# Nanobody substitutions against Immunity protein 53

The target was Immunity protein 53 of polymorphic toxin system.

Target sequence: MWTPISLTELKEWISRGESKLDDEPLNFWNLIKIAPQKWKEKEYGDEGGGFWVVAVFGNTVVFYNDIEDGFNTSPYTAYGQISEYASEQAELDWIVERLYNSLKRNAQL

Starting nanobody, numbered sequentially along the chain: QVQLQESGGGLVQPGGSLRLSCAASGTDFSISRMGWYRQAPGKERELVASIGPRGYTKYAESVEGRFTISRDNVKNTLYLQMNSLKPEDTAMYYCRDERTGSWGQGTQVTVSS

Folding the sequences together gives this model.
């Protein structure tokens, strides 16, 4: 009965999260986002042909876990491979704000 | 505030069946992953089954094939159909909203001859 999230449905979730972002984190998001791509993930990714990666920021990807129904982050070392299964039910704005705030803290050192 | 109320527990003989329910309020049930956990005396609370808002189910190995998790997003209710019950299934069963981290109060299941 479960099916992988469609690109159309994913874009609705992305848009929902984007609508909640203030200007500075939204500008940050616009710099890091990519056209969604399916990347491999070893634990559950094969169930739906991978997970949608929606942003790349340094050594980190933002992906949608359509098994857990939430946006997550993971490190990556090889392009196209999500390194860690993450099970957070986060909306996109939570992820983007968290990454943006981490960037701001590091820039203030 | 999130409120989760379990029901449907009881005393049953080995091989019997029970259906647990968890009524949810104060949460956006339709977007949450929901789970059933259990805790037997002297043991850690363990995941029994979970179900995502889009219907992806996970089961502990010990219950796979015997238990079925389901949800009704109209009634905001989570279910656990428990078939072929064993004495080892005896535990307090808890409903959890995985998105918010909220727990119900629990319902006791006792499997004994």
């Amino acid at each position: 009965m479960w099916t992988p999230i469609s690109l159309t449905e994913l874009k609705e979730w992305i848009s929902r999260g984007e609508s909640k972002l203030d200007d500075e984190p939204l500008n940050f998001w616009n710099l890091i986002k990519i056209a969604p791509q399916k990347w491999k993930e070893k634990e559950y990714g094969d169930e739906g042909g991978g997970f949608w990666v929606v942003a790349v920021f340094g050594n980190t990807v933002v992906f949608y876990n359509d098994i857990e129904d939430g946006f997550n982050t993971s490190p990556y070392t090889a392009y196209g491979q999500i390194s860690e299964y993450a099970s957070e039910q986060a909306e996109l704005d939570w992820i983007v704000e968290r990454l943006y705030n981490s960037l701001k803290r590091n820039a203030q050192l | 505030q999130v409120q989760l109320q379990e029901s449907g527990g009881g005393l049953v003989q080995p091989g019997g069946s029970l259906r647990l329910s968890c009524a949810a309020s104060g949460t956006d049930f339709s977007i949450s992953r929901m789970g059933w956990y259990r805790q037997a005396p002297g043991k850690e609370r363990e995941l029994v089954a979970s179900i995502g808002p889009r219907g992806y189910t996970k089961y502990a190995e010990s219950v796979e094939g015997r238990f079925t998790i389901s949800r009704d997003n109209v009634k905001n209710t989570l279910y656990l159909q428990m078939n072929s019950l064993k004495p080892e299934d005896t535990a307090m069963y808890y409903c959890r909203d995985e998105r918010t981290g909220s727990w119900g109060q629990g319902t006791q299941v006792t499997v004994s001859s």

All structures and binding effects here were computed, not measured, and may be mistaken.

## 1. S32L, R54Y, Y56W

In the starting nanobody, S32 of CDR1 only grazed target Q89. In CDR2, R54 hydrogen-bonded to the backbone of target T3 and P4, lay against P4, I5 and D69, and formed a salt bridge with E9, while Y56 rested on target W2, E47 and I67. The mutant was strongly disfavored by the calculation and could not be placed reliably. Tyrosine cannot replace arginine's charge, which may have contributed, although the substitutions were not separated.

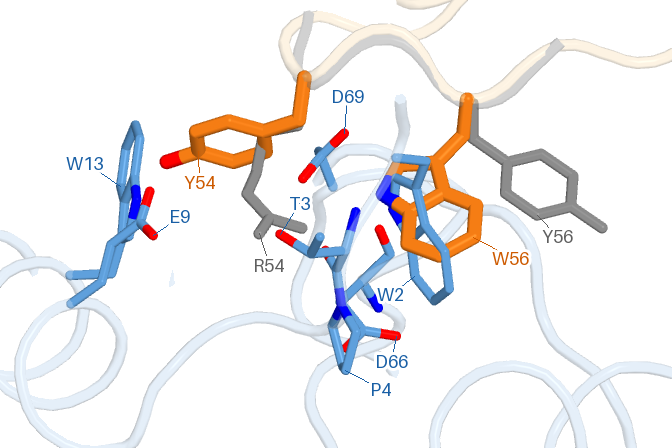
R54Y and Y56W overlaid on the earlier pose near target W2, T3, E9 and D69, with old side chains gray, new ones orange and target residues blue. These views use one predicted model apiece and draw its polar contacts as dashes; the text goes by what most predictions agree on, which may be fewer bonds.

## 2. I31L

Nanobody I31, in CDR1, leaned on target W13 and hydrogen-bonded through its backbone to Q89. With leucine there, the design was less likely to bind, by the model. No dependable pose emerged, leaving the cost of so conservative a substitution unexplained.

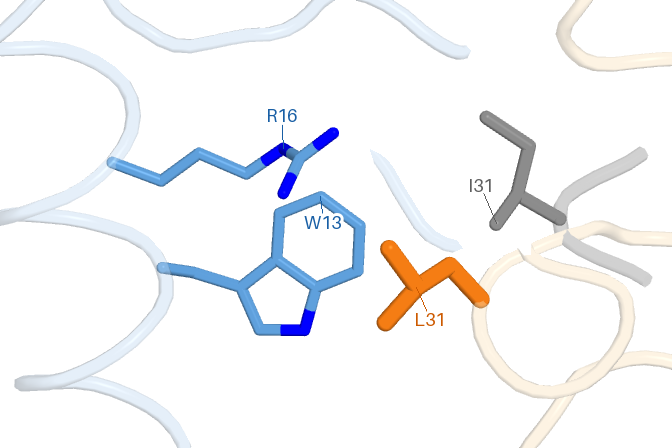
I31L beside target W13 and R16.

## 3. S32T

This substitution added a methyl group to nanobody S32, which had only marginal contact with target Q89. The mutant underperformed the starting design in silico, and its placement was uncertain. A larger side chain may disturb the adjacent I31 and R33, whose backbones both bonded to target Q89.

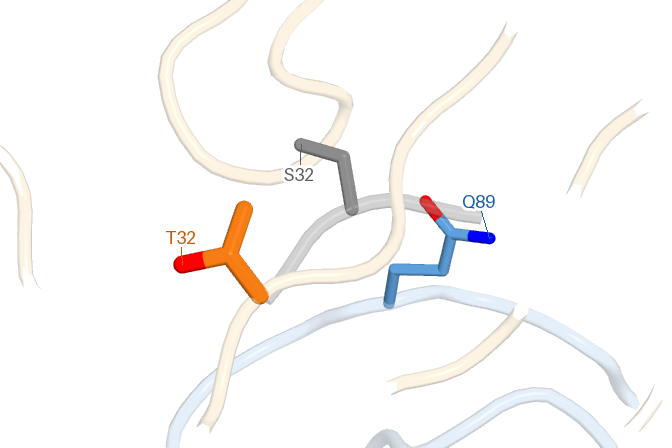
S32T beside target Q89.

## 4. R33Y, P53N, K58V

Nanobody R33 and K58 each formed a salt bridge with target E68, and R33 also hydrogen-bonded to Q89 and the backbone of I67. Nanobody P53 sat against target D69. This mutant came out far behind in the prediction, with no well-defined complex. Removing both positive partners of target E68 was a plausible cause, though P53N may have shared the responsibility.

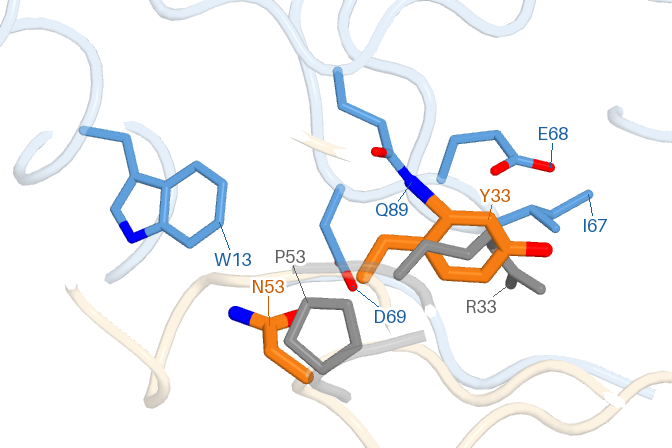
R33Y and P53N near target W13, E68, D69 and Q89.

## 5. I31R, Y56R, E98N

Nanobody I31 and Y56 lay against target W13 and W2, respectively, among other contacts, while E98 in CDR3 brushed target Q89. The calculation disfavored the mutant and gave no trustworthy pose. Flexible, charged arginines may have covered the target's tryptophans less well than the original side chains, but no individual effect could be assigned.

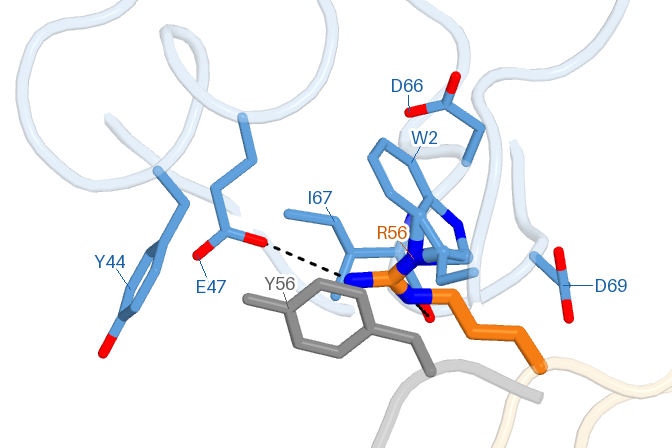
Y56R near target W2, Y44, E47 and I67.

## 6. I31N, G52N, R54V

These substitutions replaced the nanobody's isoleucine on target W13, a CDR2 glycine that skimmed target D69, and the arginine linking target T3, P4 and E9. By the model, binding became much less likely, and the orientation was unresolved. Reduced hydrophobic contact, crowding and the missing charge could each have played a part.

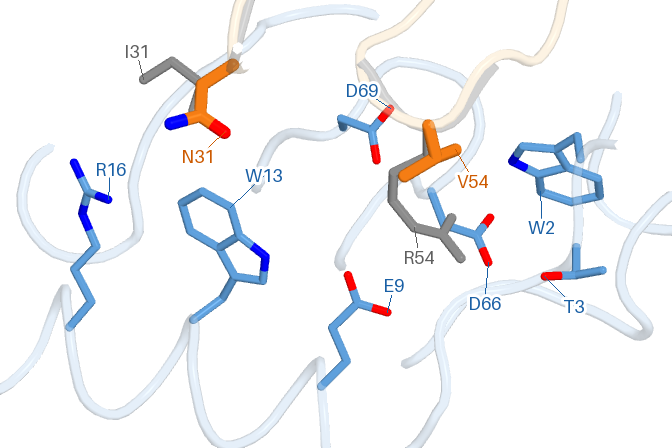
R54V and I31N overlaid on the earlier pose near target T3, E9, W13 and D69.

## 7. I31L, P53I, R99Y

Nanobody I31 touched target W13 and Q89, P53 touched target D69, and R99 in CDR3 lay along target Q89. The mutant outperformed the starting design in silico and became the current lead, carrying all three substitutions forward.

L31 retained the contacts of I31. I53 reached target W13 as well as D69, and its backbone hydrogen-bonded to D69, plausibly using the amide hydrogen that proline lacks. Y99 contacted target Q89 and W94 and hydrogen-bonded to E91, a mixed surface suited to a ring bearing a hydroxyl. Since I31L alone had been unfavorable, the gain probably came from P53I, R99Y or the combination.

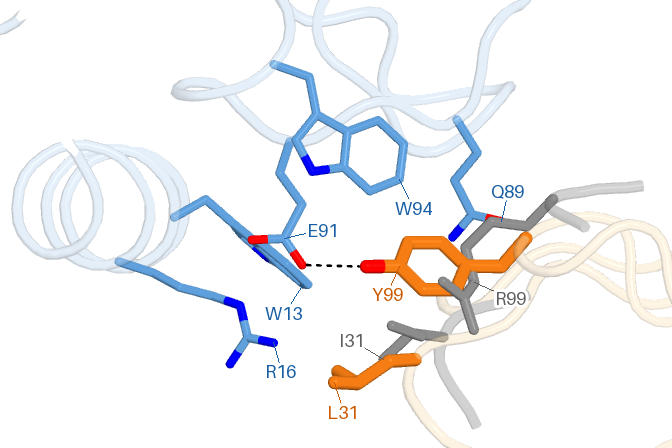
R99Y and I31L near target W13, Q89, E91 and W94.

## 8. S32M

In the current lead, nanobody S32 still made only glancing contact with target Q89. Methionine at this position came out behind in the prediction. M32 found no lasting partner, the backbones of nanobody L31 and R33 lost their hydrogen bonds to target Q89, and Y56 left target E47. New contacts of R33 with target Q89 and of R54 with target T3 apparently did not compensate. As with threonine, extra bulk may have displaced CDR1.

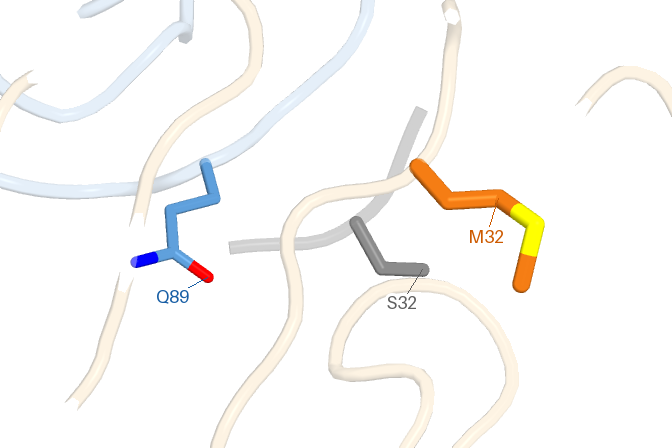
S32M beside target Q89.

## 9. G52Q, R54I, Y56Q

Within CDR2, G52 lay at the edge of target D69, and R54 engaged target T3, P4, I5 and E9. Y56 rested on target W2, E47 and I67, and in the current lead also hydrogen-bonded to E47. The mutant underperformed by a wide margin in silico and had no reliable binding geometry. Losing a charge, an aromatic ring and a glycine together probably undermined this loop.

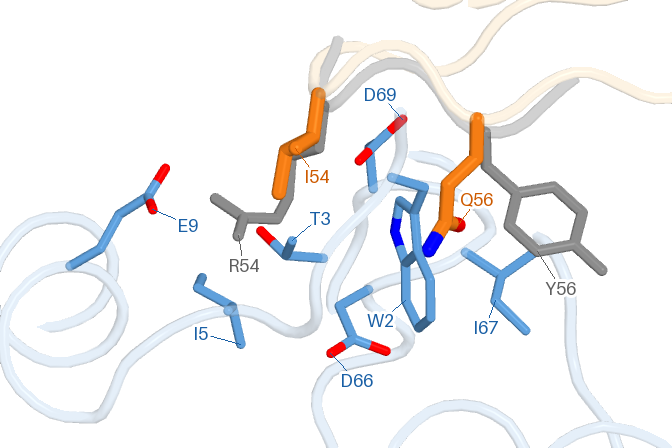
R54I and Y56Q overlaid on the earlier pose near target W2, T3, E9 and I67.

## 10. R54V

Here nanobody R54 alone was replaced, removing the side chain that bonded to the backbone of target T3 and P4, touched I5 and paired with E9. The calculation heavily disfavored valine and did not settle on a pose. A short hydrocarbon side chain offers neither hydrogen-bond donors nor charge, so this loss might by itself have accounted for the earlier results with R54 substitutions.

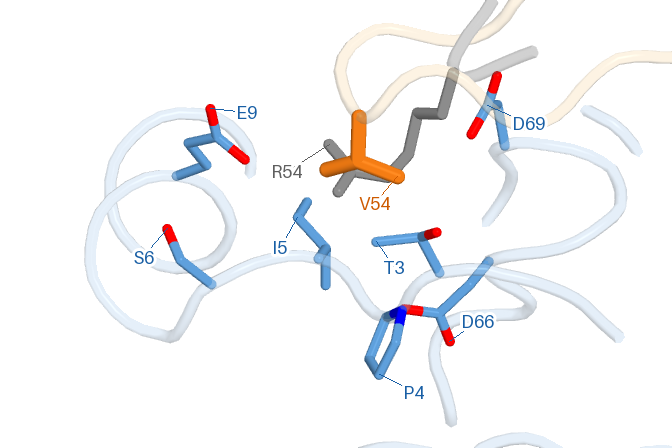
R54V near target T3, P4, I5 and E9.

## 11. K58R

Nanobody K58, in CDR2, lay against target Y44 and formed a salt bridge with E68. The arginine mutant was much less likely to bind than the current lead, by the model. R58 kept the salt bridge and hydrogen-bonded to target Y85, but the Y44 contact disappeared, as did the bond from the backbone of nanobody R33 to target Q89. The broader guanidinium group may have shifted the fit, although these differences hardly explained the size of the drop.

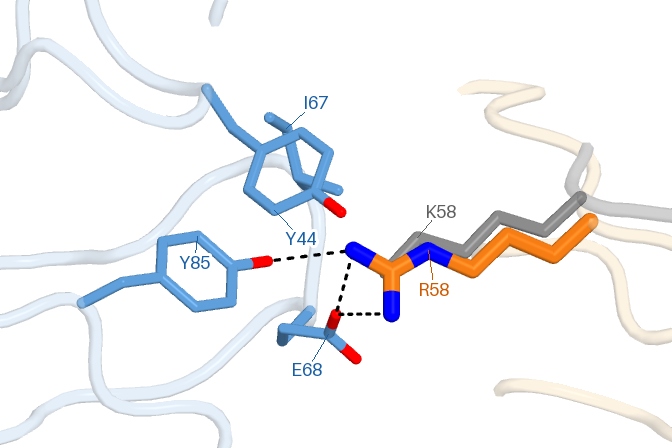
K58R among target Y44, I67, E68 and Y85.

## 12. L31R, I53P, Y56R

Nanobody L31 and I53 both rested on target W13, with backbone hydrogen bonds to Q89 and D69, respectively, while Y56 covered target W2, E47 and I67. The prediction put this mutant far behind the current lead and left its position uncertain. Proline could not donate a backbone hydrogen bond, and the arginines again replaced residues lying on tryptophans, so several losses probably combined.

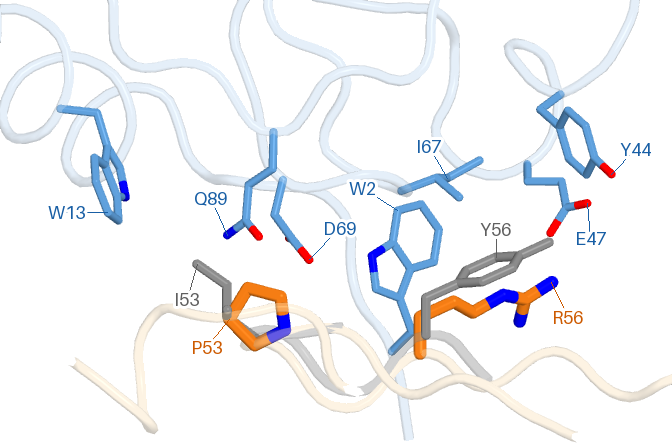
Y56R and I53P overlaid on the earlier pose near target W2, W13, E47 and D69.

## 13. T57I

Nanobody T57, between Y56 and K58 in CDR2, had no persistent contact with the target. The calculation favored isoleucine, and this mutant became the current lead. I57 likewise stayed clear of the target, but neighboring K58 gained a hydrogen bond to target Y85. Any benefit was presumably indirect, perhaps through the local backbone conformation.

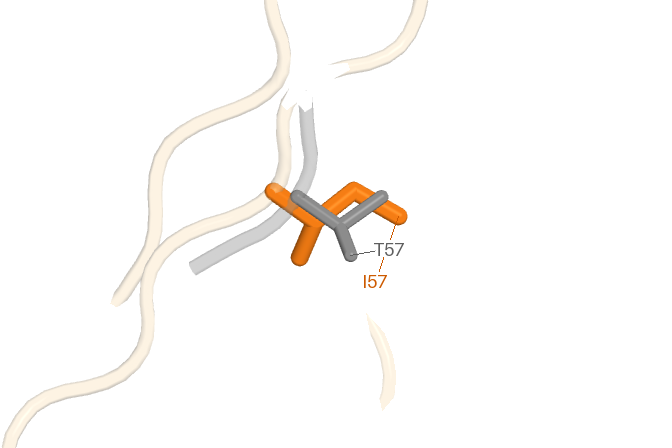
T57I, with no target residue close enough to be drawn.

## 14. G55A, Y56L, E98G

Nanobody G55 in CDR2 just reached target W2, Y56 contacted target W2, E47 and I67, and E98 lightly touched target Q89. This combination greatly underperformed the current lead in silico, without a credible pose. Leucine could not reproduce the hydrogen bond to target E47, but the substitutions at positions 55 and 98 might also have altered loop shape.

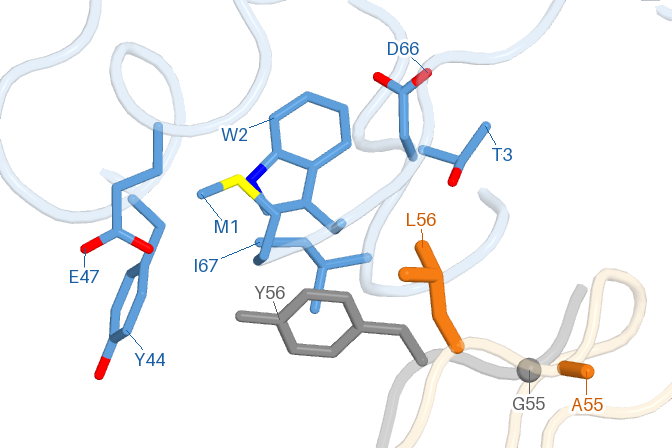
Y56L and G55A near target W2, T3, E47 and I67.

## 15. G55H

Histidine replaced nanobody G55, which sat between R54 and Y56 and scarcely touched target W2. The model rated binding far less likely and could not dock the mutant with confidence. Glycine may permit a turn that positions both neighbors, or there may be little room beside target W2; either would also fit the result with the mutant containing G55A.

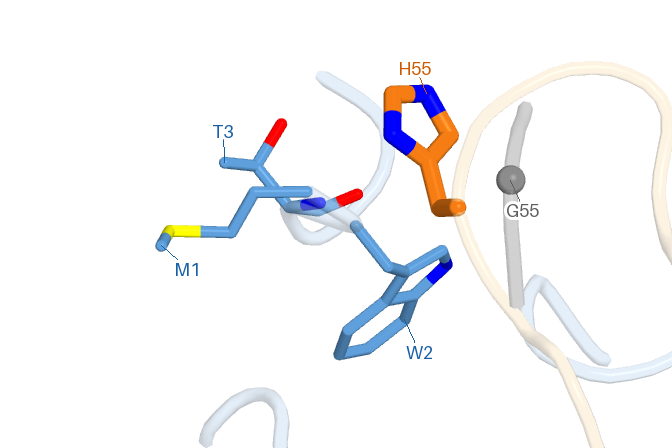
G55H overlaid on the earlier pose near target M1, W2 and T3.

## 16. G101K

Nanobody G101, in CDR3, made no sustained contact with the target. The lysine mutant came out ahead in the prediction and was carried forward as the current lead. K101 lay along target E88 and formed a salt bridge with it. The long, positive side chain probably helped by reaching an acidic residue at the rim of the interface.

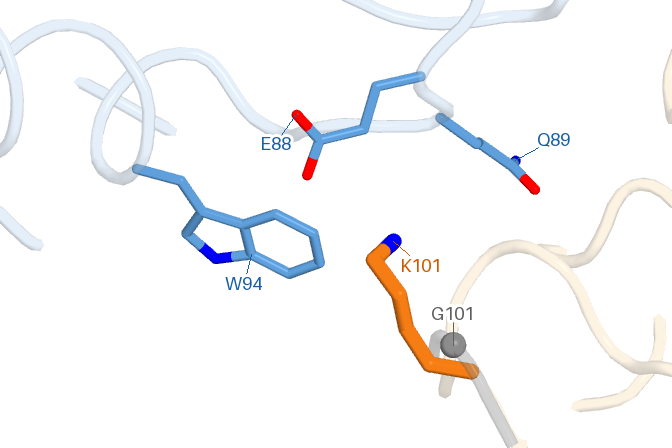
G101K near target E88, Q89 and W94.

## 17. G52Y

Tyrosine was introduced at nanobody G52, previously in slight contact with target D69. It was sharply disfavored by the calculation, which produced no dependable complex. Together with the mutants containing G52N and G52Q, this suggested little space for a side chain, or a backbone conformation that needs glycine.

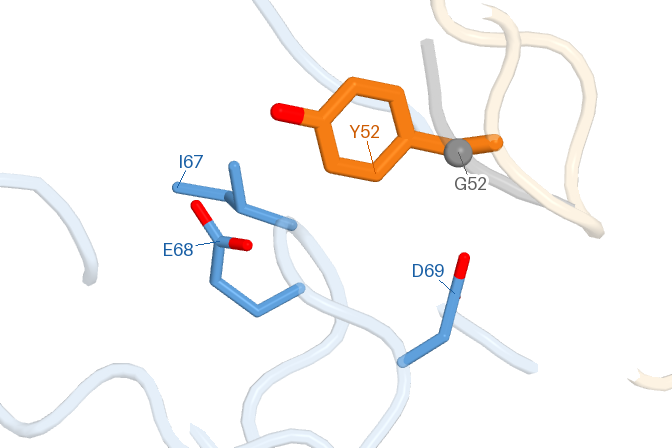
G52Y near target I67, E68 and D69.

## 18. R54G

This substitution removed the nanobody side chain that engaged target T3, P4, I5 and E9. The mutant fell far behind the current lead in the prediction, and its pose was indeterminate. Because glycine adds no bulk, the result pointed to the loss of arginine's interactions, rather than crowding, as the common problem at position 54.

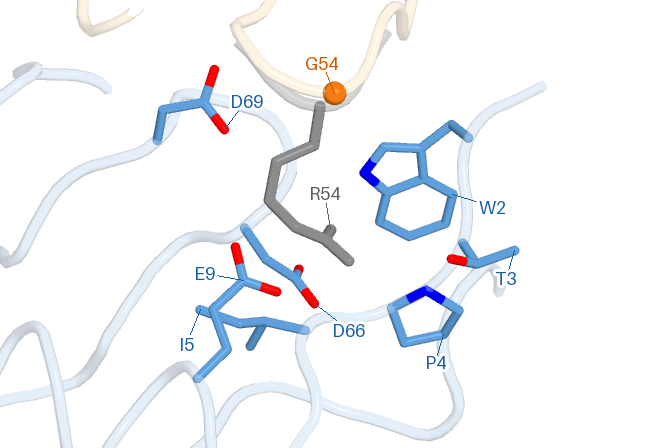
R54G overlaid on the earlier pose near target T3, P4, I5 and E9.

## Final design and target preferences

The best design was mutant 16, carrying I31L, P53I, T57I, R99Y and G101K. It far outperformed the starting nanobody in silico, and its interface was predicted with confidence.

Final sequence: QVQLQESGGGLVQPGGSLRLSCAASGTDFSLSRMGWYRQAPGKERELVASIGIRGYIKYAESVEGRFTISRDNVKNTLYLQMNSLKPEDTAMYYCRDEYTKSWGQGTQVTVSS

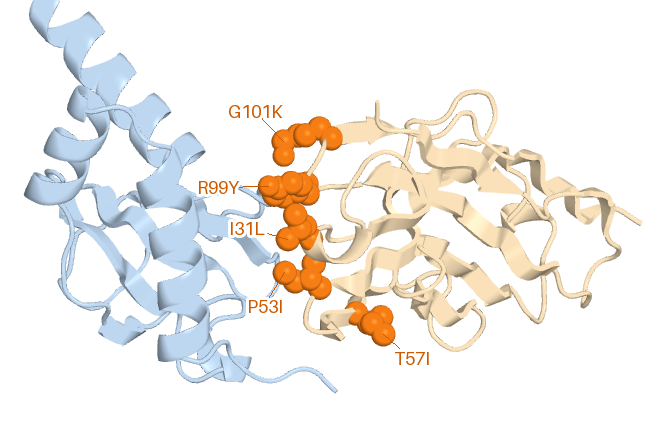
The final complex, with the target pale blue, the nanobody pale orange and side chains that differ from the start as orange spheres.

The predictions favored positive nanobody side chains facing the target's acidic residues: R54 at E9, R33 and K58 at E68, and K101 at E88. Charge alone was not enough, since position 58 preferred lysine to arginine. R54, which also bonded to the target backbone, had the clearest support, whereas R33 was never changed alone.

The target's tryptophans were met by hydrophobic or aromatic nanobody residues, with L31 and I53 on W13, Y56 on W2 and Y99 on W94. The tyrosines also hydrogen-bonded to target E47 and E91, respectively, although support for these four positions came mostly from combined substitutions. The nanobody backbone at 31, 33 and 99 bonded to target Q89, and at 53 to target D69, while I57 appeared to help indirectly.

The calculations argued against replacing nanobody R54 or enlarging S32, G52 or G55. These small residues hardly touched the target, yet every mutant that gave them more bulk was disfavored.